The target is a leucine-rich repeat domain-containing protein from Coriobacteriales, or possibly one domain of it.

Target sequence: MATYDHANTNYWSYGHQSITDVTGMGNLCGVREMQHTFNSCTALVEVDLSGLDPSSLEDLTYTFGGCSALVTIWVDSDWALPASGVSGFQTFYQCTSLVGGAGTTYASSRAGYQYMRIDGVGGAGYLTAKTS

Starting minibinder sequence: MSALEKLSEVLKELVKEGFLSPEDQAKLIEIGSKNEDILNGLKEASKAIFSVGSKEDFSEFVKKFLSAKTEKEKLEVLNEAIEKYWKLR

The two are predicted to dock like this:
Amino acid sequence: MATYDHANTNYWSYGHQSITDVTGMGNLCGVREMQHTFNSCTALVEVDLSGLDPSSLEDLTYTFGGCSALVTIWVDSDWALPASGVSGFQTFYQCTSLVGGAGTTYASSRAGYQYMRIDGVGGAGYLTAKTS
Amino acid sequence: MSALEKLSEVLKELVKEGFLSPEDQAKLIEIGSKNEDILNGLKEASKAIFSVGSKEDFSEFVKKFLSAKTEKEKLEVLNEAIEKYWKLR
Repeated sequence: MATYDHANTNYWSYGHQSITDVTGMGNLCGVREMQHTFNSCTALVEVDLSGLDPSSLEDLTYTFGGCSALVTIWVDSDWALPASGVSGFQTFYQCTSLVGGAGTTYASSRAGYQYMRIDGVGGAGYLTAKTS
Repeated sequence: MSALEKLSEVLKELVKEGFLSPEDQAKLIEIGSKNEDILNGLKEASKAIFSVGSKEDFSEFVKKFLSAKTEKEKLEVLNEAIEKYWKLR
């Protein structure tokens, strides 16, 4: 995939029931919004966000909403959401199979954007740091 | 614009137009000011409802939301509304 400026990925794969793996998101730059990007991608098992720069993120509403088969989300080891200016309702709504890199399992009480962090870095999270 | 500011603008217009009582407006603002997840959910539900629904649909949503007793129940109302109206797009 080619690197290009892409302000949002809103509804990019919404409702696509055959997608099992996502790679290449690191080829995007300047991403501010990921609303419903993979909402209802019920076959999605693994998402690799390595290379994606989170510093411009503003809205993570339902990014993985309904990804009931999603197990692992990979990020670069230096992943950190901006200290301010980012939010999102129910980023991980019903991600019942999701496991963070340090073993945190999904709970409906931990479904917001705050858990878009590497598991065990600053608290519970659903992301797994990619070691390479 | 913050989620609270966006919600305030929508509610102000609905009260002006007669689709929301001032009492319910005050309750929504108070609830949203105390809970970021609820506030973000109210913003997203209003966006979803107004994308394909009506001001009457929003009035019905507000009645259901305010009648929910607990935070968990309120979150369920929010998720239900967002899912319903996004499916209609």

All structures and binding effects here are computed rather than measured, and they may be mistaken.

L78E, when placed in the template (the best design so far, initially the starting sequence), shifts predicted binding unfavorably. L78, in binder helix 5, lies against target F89, whereas the glutamate variant cannot be docked with confidence. A charged group is probably a poor substitute for leucine beside an aromatic ring.

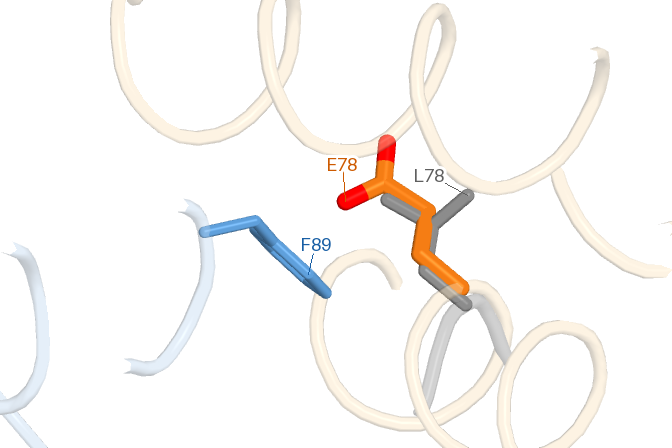
L78E beside target F89, with the old side chain gray, the new one orange and target residues blue. These views use one predicted model apiece and draw its polar contacts as dashes; the text follows the consensus of the predictions, so the two can differ.

With D37E in place, the binder is expected to bind about as well as before. D37, in helix 3, only grazes target F89 and Q114, while the longer glutamate rests against F89 and hydrogen-bonds to target Q90. These added contacts bring no evident advantage, and the template is unchanged.

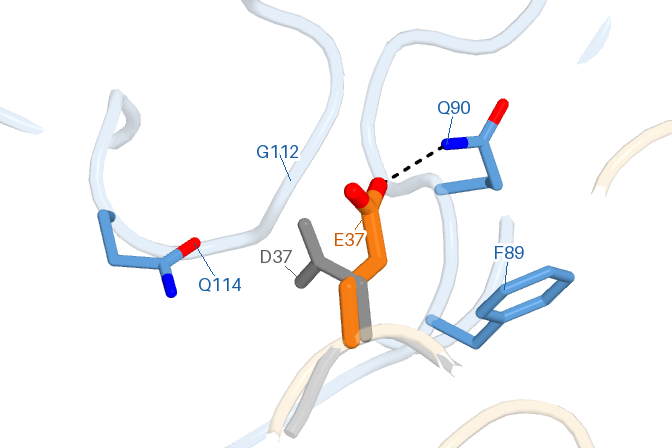
D37E with target F89, Q90 and Q114.

Set against the template, the E36Q variant is inferior in predicted binding. E36, in helix 3, hydrogen-bonds to target Y113, and the variant yields no reliable complex. Since glutamine is almost the same size, the carboxylate, a stronger hydrogen-bond acceptor, may be what matters.

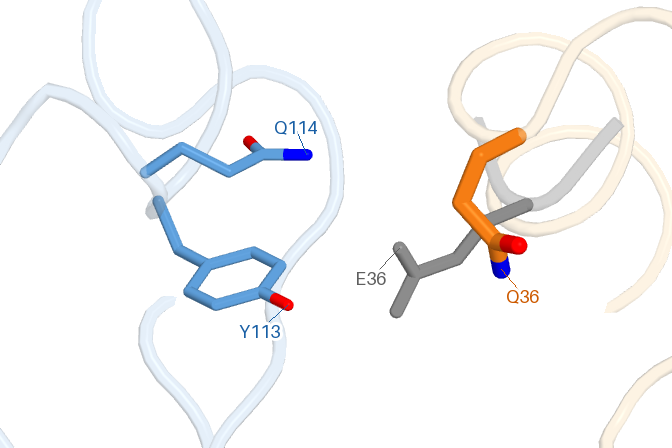
E36Q with target Y113 and Q114.

Predicted affinity after K43G+E44D is reduced. In helix 3, K43 forms a salt bridge with target D59, while E44 touches target T61 and sits near the like charge of D59. The variant's placement is uncertain. It removes the positive partner, keeps the negative charge and may loosen the helix through glycine, but these effects cannot be separated.

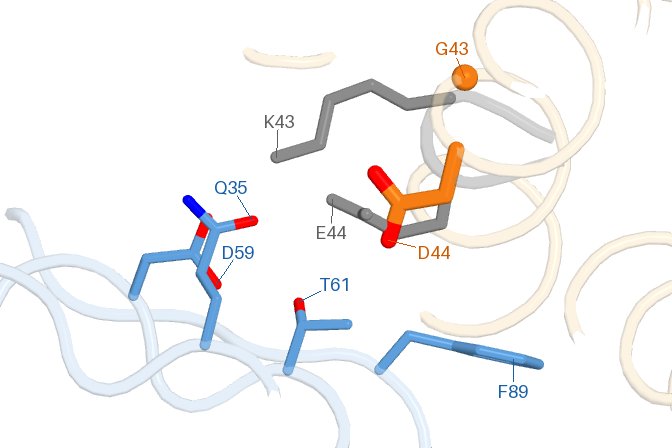
K43G+E44D laid onto the template's pose, near target D59 and T61.

If I82V is introduced, the computed result is an improvement. Both side chains, in helix 5, contact target Y62 and F89, and binder L75 actually loses its packing with F89. The contacts do not explain the gain, although valine, one methyl group smaller, may fit the two rings more comfortably. I82V enters the template.

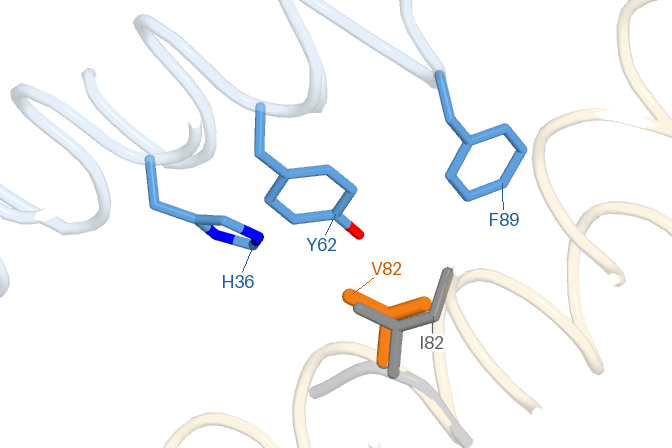
I82V with target H36, Y62 and F89.

When G41L is put into the binder, predicted affinity falls sharply. G41, in helix 3, makes only glancing contact with target F89, and no dependable binding mode emerges with leucine. Glycine probably leaves room that a side chain would obstruct.

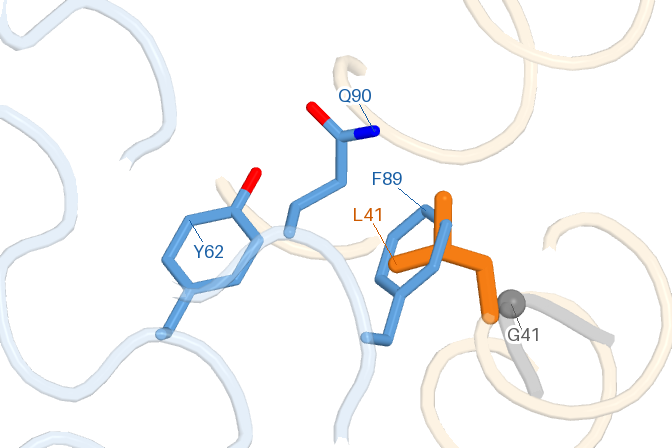
G41L laid onto the template's pose, near target Y62, F89 and Q90.

Placing N79R in the template moves modelled binding in an unfavorable direction. N79, in helix 5, hydrogen-bonds to target Y62 and nestles among target F89, Q90 and Y93. The arginine variant has no well-defined pose, which suggests that this enclosed site suits a compact, neutral amide better than a long, charged chain.

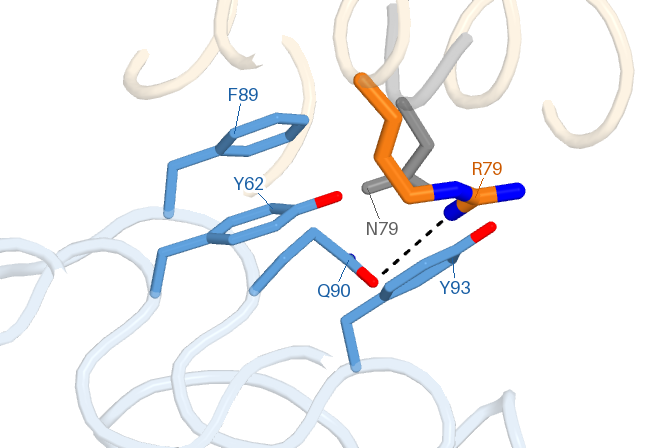
N79R among target Y62, F89, Q90 and Y93.

With D37E in the template that now carries V82, the binder is predicted to bind better. Where aspartate only brushes target F89 and Q114, glutamate lies along F89 and hydrogen-bonds to both the side chain and the backbone of target Q90. The backbone bond is absent from the earlier D37E design and may account for the difference, so the value of a replacement appears to depend on its background. D37E is retained.

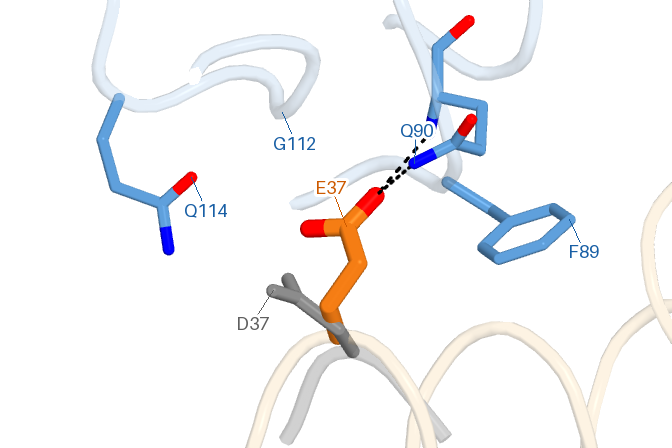
D37E with target F89, Q90, G112 and Q114.

The A3Q+K72E variant proves superior to the template in computed binding. In helix 1, Q3 reaches target S87, which A3 does not steadily touch, while position 72 in helix 5 has no lasting target contact with either residue. Binder N40 also gains a hydrogen bond to the backbone of target G88. Neither replacement can be credited alone, and both are carried forward.

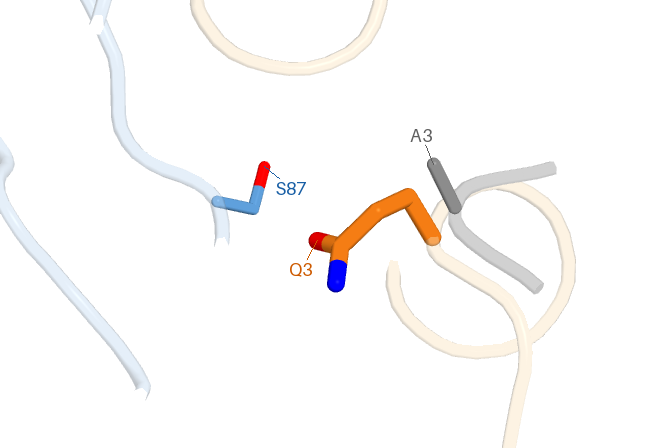
A3Q beside target S87.

After Q3L+E37Q+G41V, predicted affinity is greatly reduced. The design alters the residue touching target S87, neutralizes the carboxylate bonded to target Q90 and adds bulk beside target F89, and it gives no trustworthy complex. Crowding at position 41 would agree with G41L, but the other replacements may contribute.

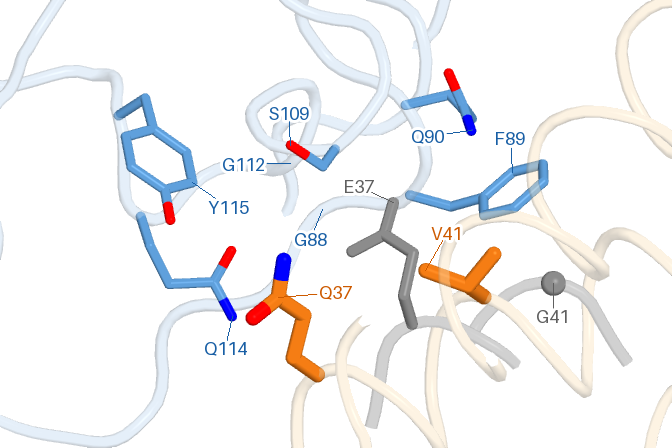
E37Q+G41V with target G88, F89, Q90 and Q114.

Introducing L75Q+V82L brings a severe predicted impairment. In the template, L75 of helix 5 scarcely meets target F89, while V82 sits against target Y62 and F89. The variant's pose is unresolved. Leucine may be too large at position 82, though the polar glutamine at 75 could share responsibility.

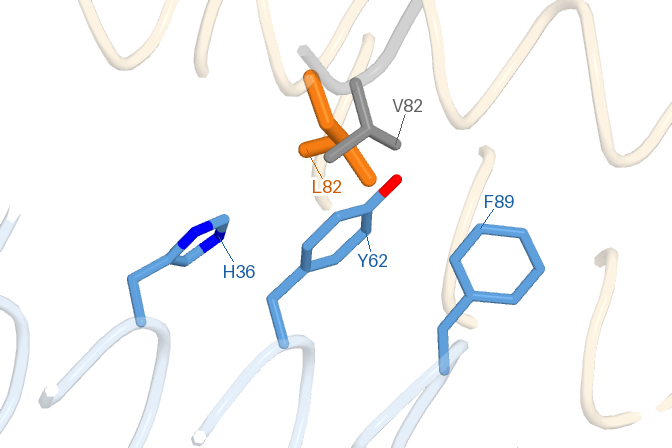
V82L with target H36, Y62 and F89.

With E83F put into the binder, modelled affinity drops steeply. E83, in helix 5, contacts target Y62 and Y93 and hydrogen-bonds to the latter. Phenylalanine touches both rings but cannot make that bond. Binder L75 regains target F89, while binder Q3 loses target S87 and binder N40 loses its bond to target G88. The larger ring may therefore disturb the seating of the whole binder.

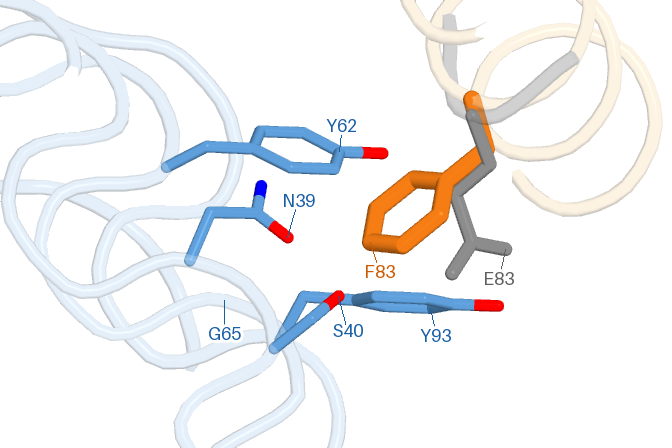
E83F with target N39, Y62 and Y93.

E36I+N40R+E83Y, when placed in the template, shifts predicted binding unfavorably. I36 trades hydrogen bonds to target Y113 and Q114 for packing with target S87 and Y113. N40, in helix 3, bonds to target S87 and G88 and touches F89, whereas R40 keeps the S87 bond, bonds to the backbone of target E58 and forms a salt bridge with target D59. Y83 bonds to target N39 instead of Y93. Among other shifts, binder V82 loses contact with target F89. The new polar contacts apparently fail to repay what is given up, although no single replacement can be blamed.

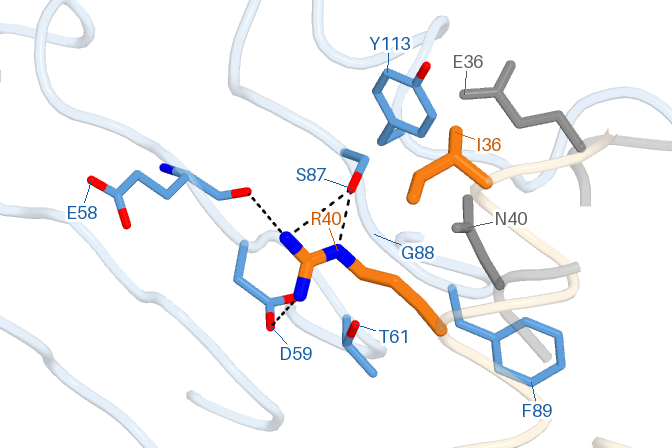
E36I+N40R with target E58, D59, S87 and Y113.

With V82I in place, the binder is expected to bind far worse. Isoleucine still meets target Y62 and F89, and binder L75 returns to F89, but binder Q3 leaves target S87 and binder E36 loses its bonds to target Y113 and Q114. As with I82V, the smaller residue is preferred, perhaps because an extra methyl group displaces distant contacts.

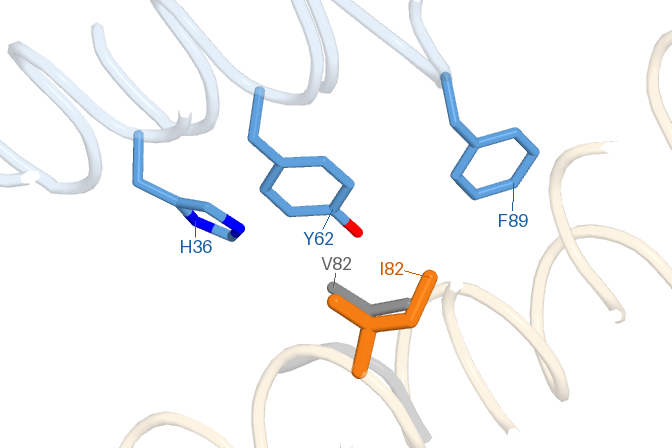
V82I with target H36, Y62 and F89.

Compared with the template, the G41F variant is markedly inferior in predicted binding. An aromatic ring replaces the glycine that skims target F89, and no convincing complex results. Every side chain tried here accompanies a large loss, consistent with a lack of space.

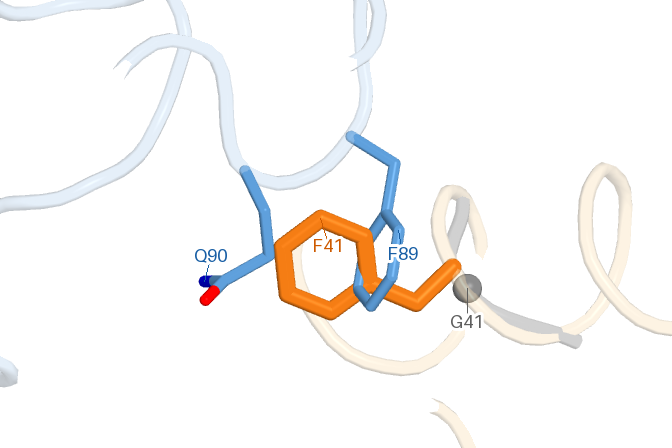
G41F laid onto the template's pose, near target F89 and Q90.

Computed affinity after N79D+E83L is much lower. In the template, N79 hydrogen-bonds to target Y62 and Q90, and E83 to target Y93. The variant cannot be placed reliably. Aspartate lacks the amide's hydrogen-bond donor and leucine has no polar group, so either could break this network.

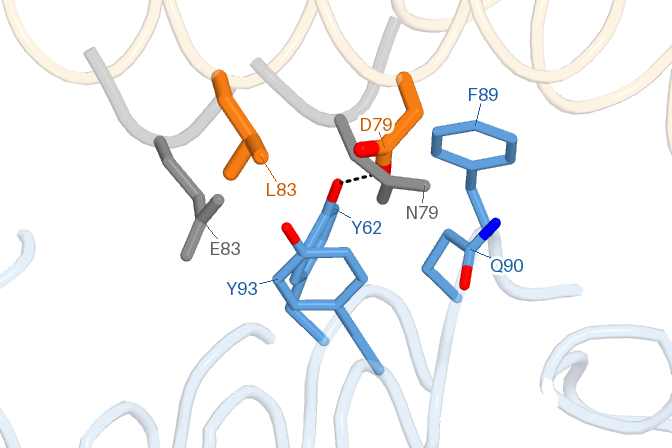
N79D+E83L with target Y62, F89, Q90 and Y93.

If E37A is introduced, the prediction is a large impairment. Alanine retains only slight contact with target F89 and forfeits the hydrogen bonds to target Q90. Binder N40 and N79 also lose their bonds to target G88 and Q90, respectively, suggesting that E37 helps hold neighboring interactions in place.

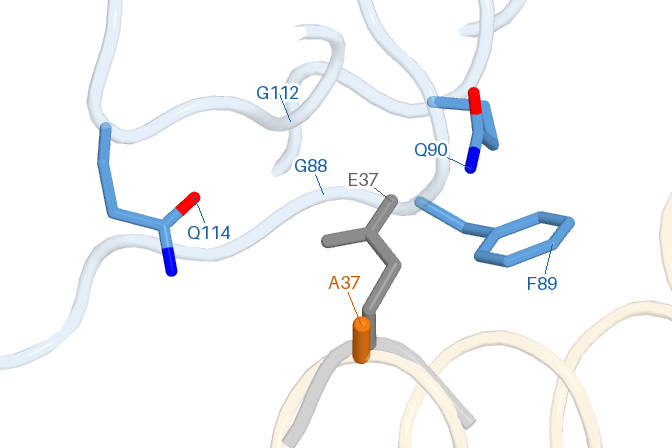
E37A with target G88, F89 and Q90.

When S8K+N40I+A48L is put into the binder, predicted affinity rises. Positions 8 (helix 1) and 48 (helix 3) have no steady target contact before or after. I40 gives up asparagine's hydrogen bonds to target S87 and G88 and instead fits against target G88, F89 and Y113. Binder L75 regains target F89, while binder Q3, E36 and E44 lose contacts with target S87, Y113 and T61, respectively. Nonpolar packing at position 40 is a plausible cause, but it is not tested alone. All three replacements are kept.

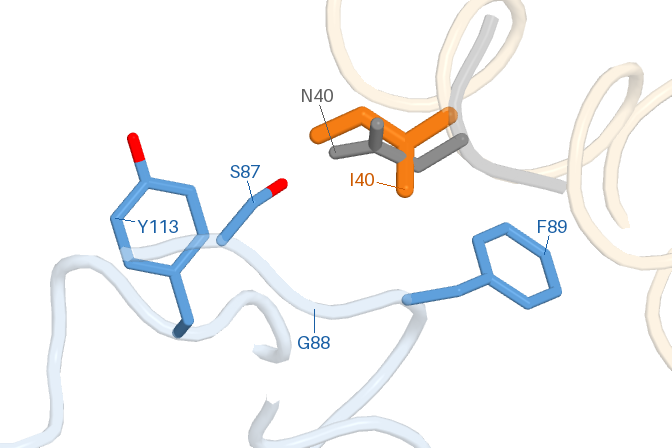
N40I with target S87, G88, F89 and Y113.

The best design overall thus carries A3Q+S8K+D37E+N40I+A48L+K72E+I82V. Its interface is modelled with confidence, and it is predicted to bind far better than the starting design.

Final sequence: MSQLEKLKEVLKELVKEGFLSPEDQAKLIEIGSKNEEILIGLKEASKLIFSVGSKEDFSEFVKKFLSAKTEEEKLEVLNEAVEKYWKLR

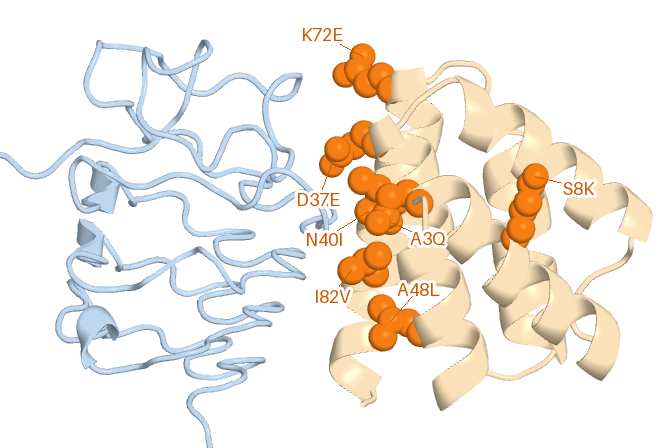
The final complex, with the target pale blue, the binder pale orange and side chains that differ from the start as orange spheres.

The predictions favor a binder whose helices 3 and 5 surround target F89 with closely fitted side chains. Binder I40, L75, L78 and V82 supply the nonpolar surface, with valine preferred to isoleucine at 82 and glycine leaving room at 41. Binder W86 extends the interface to target Y11 and H36, although it is never varied.

Around this core, the predictions favor glutamate at binder position 37 to bond with target Q90, asparagine at 79 to bond with target Y62 and Q90, and glutamates at 36 and 83, near target Q114 and Y62, respectively. They disfavor bulk at 41 or 82, charge at 78 or 79, shortening at 37, and loss of the carboxylate at 36 or 83.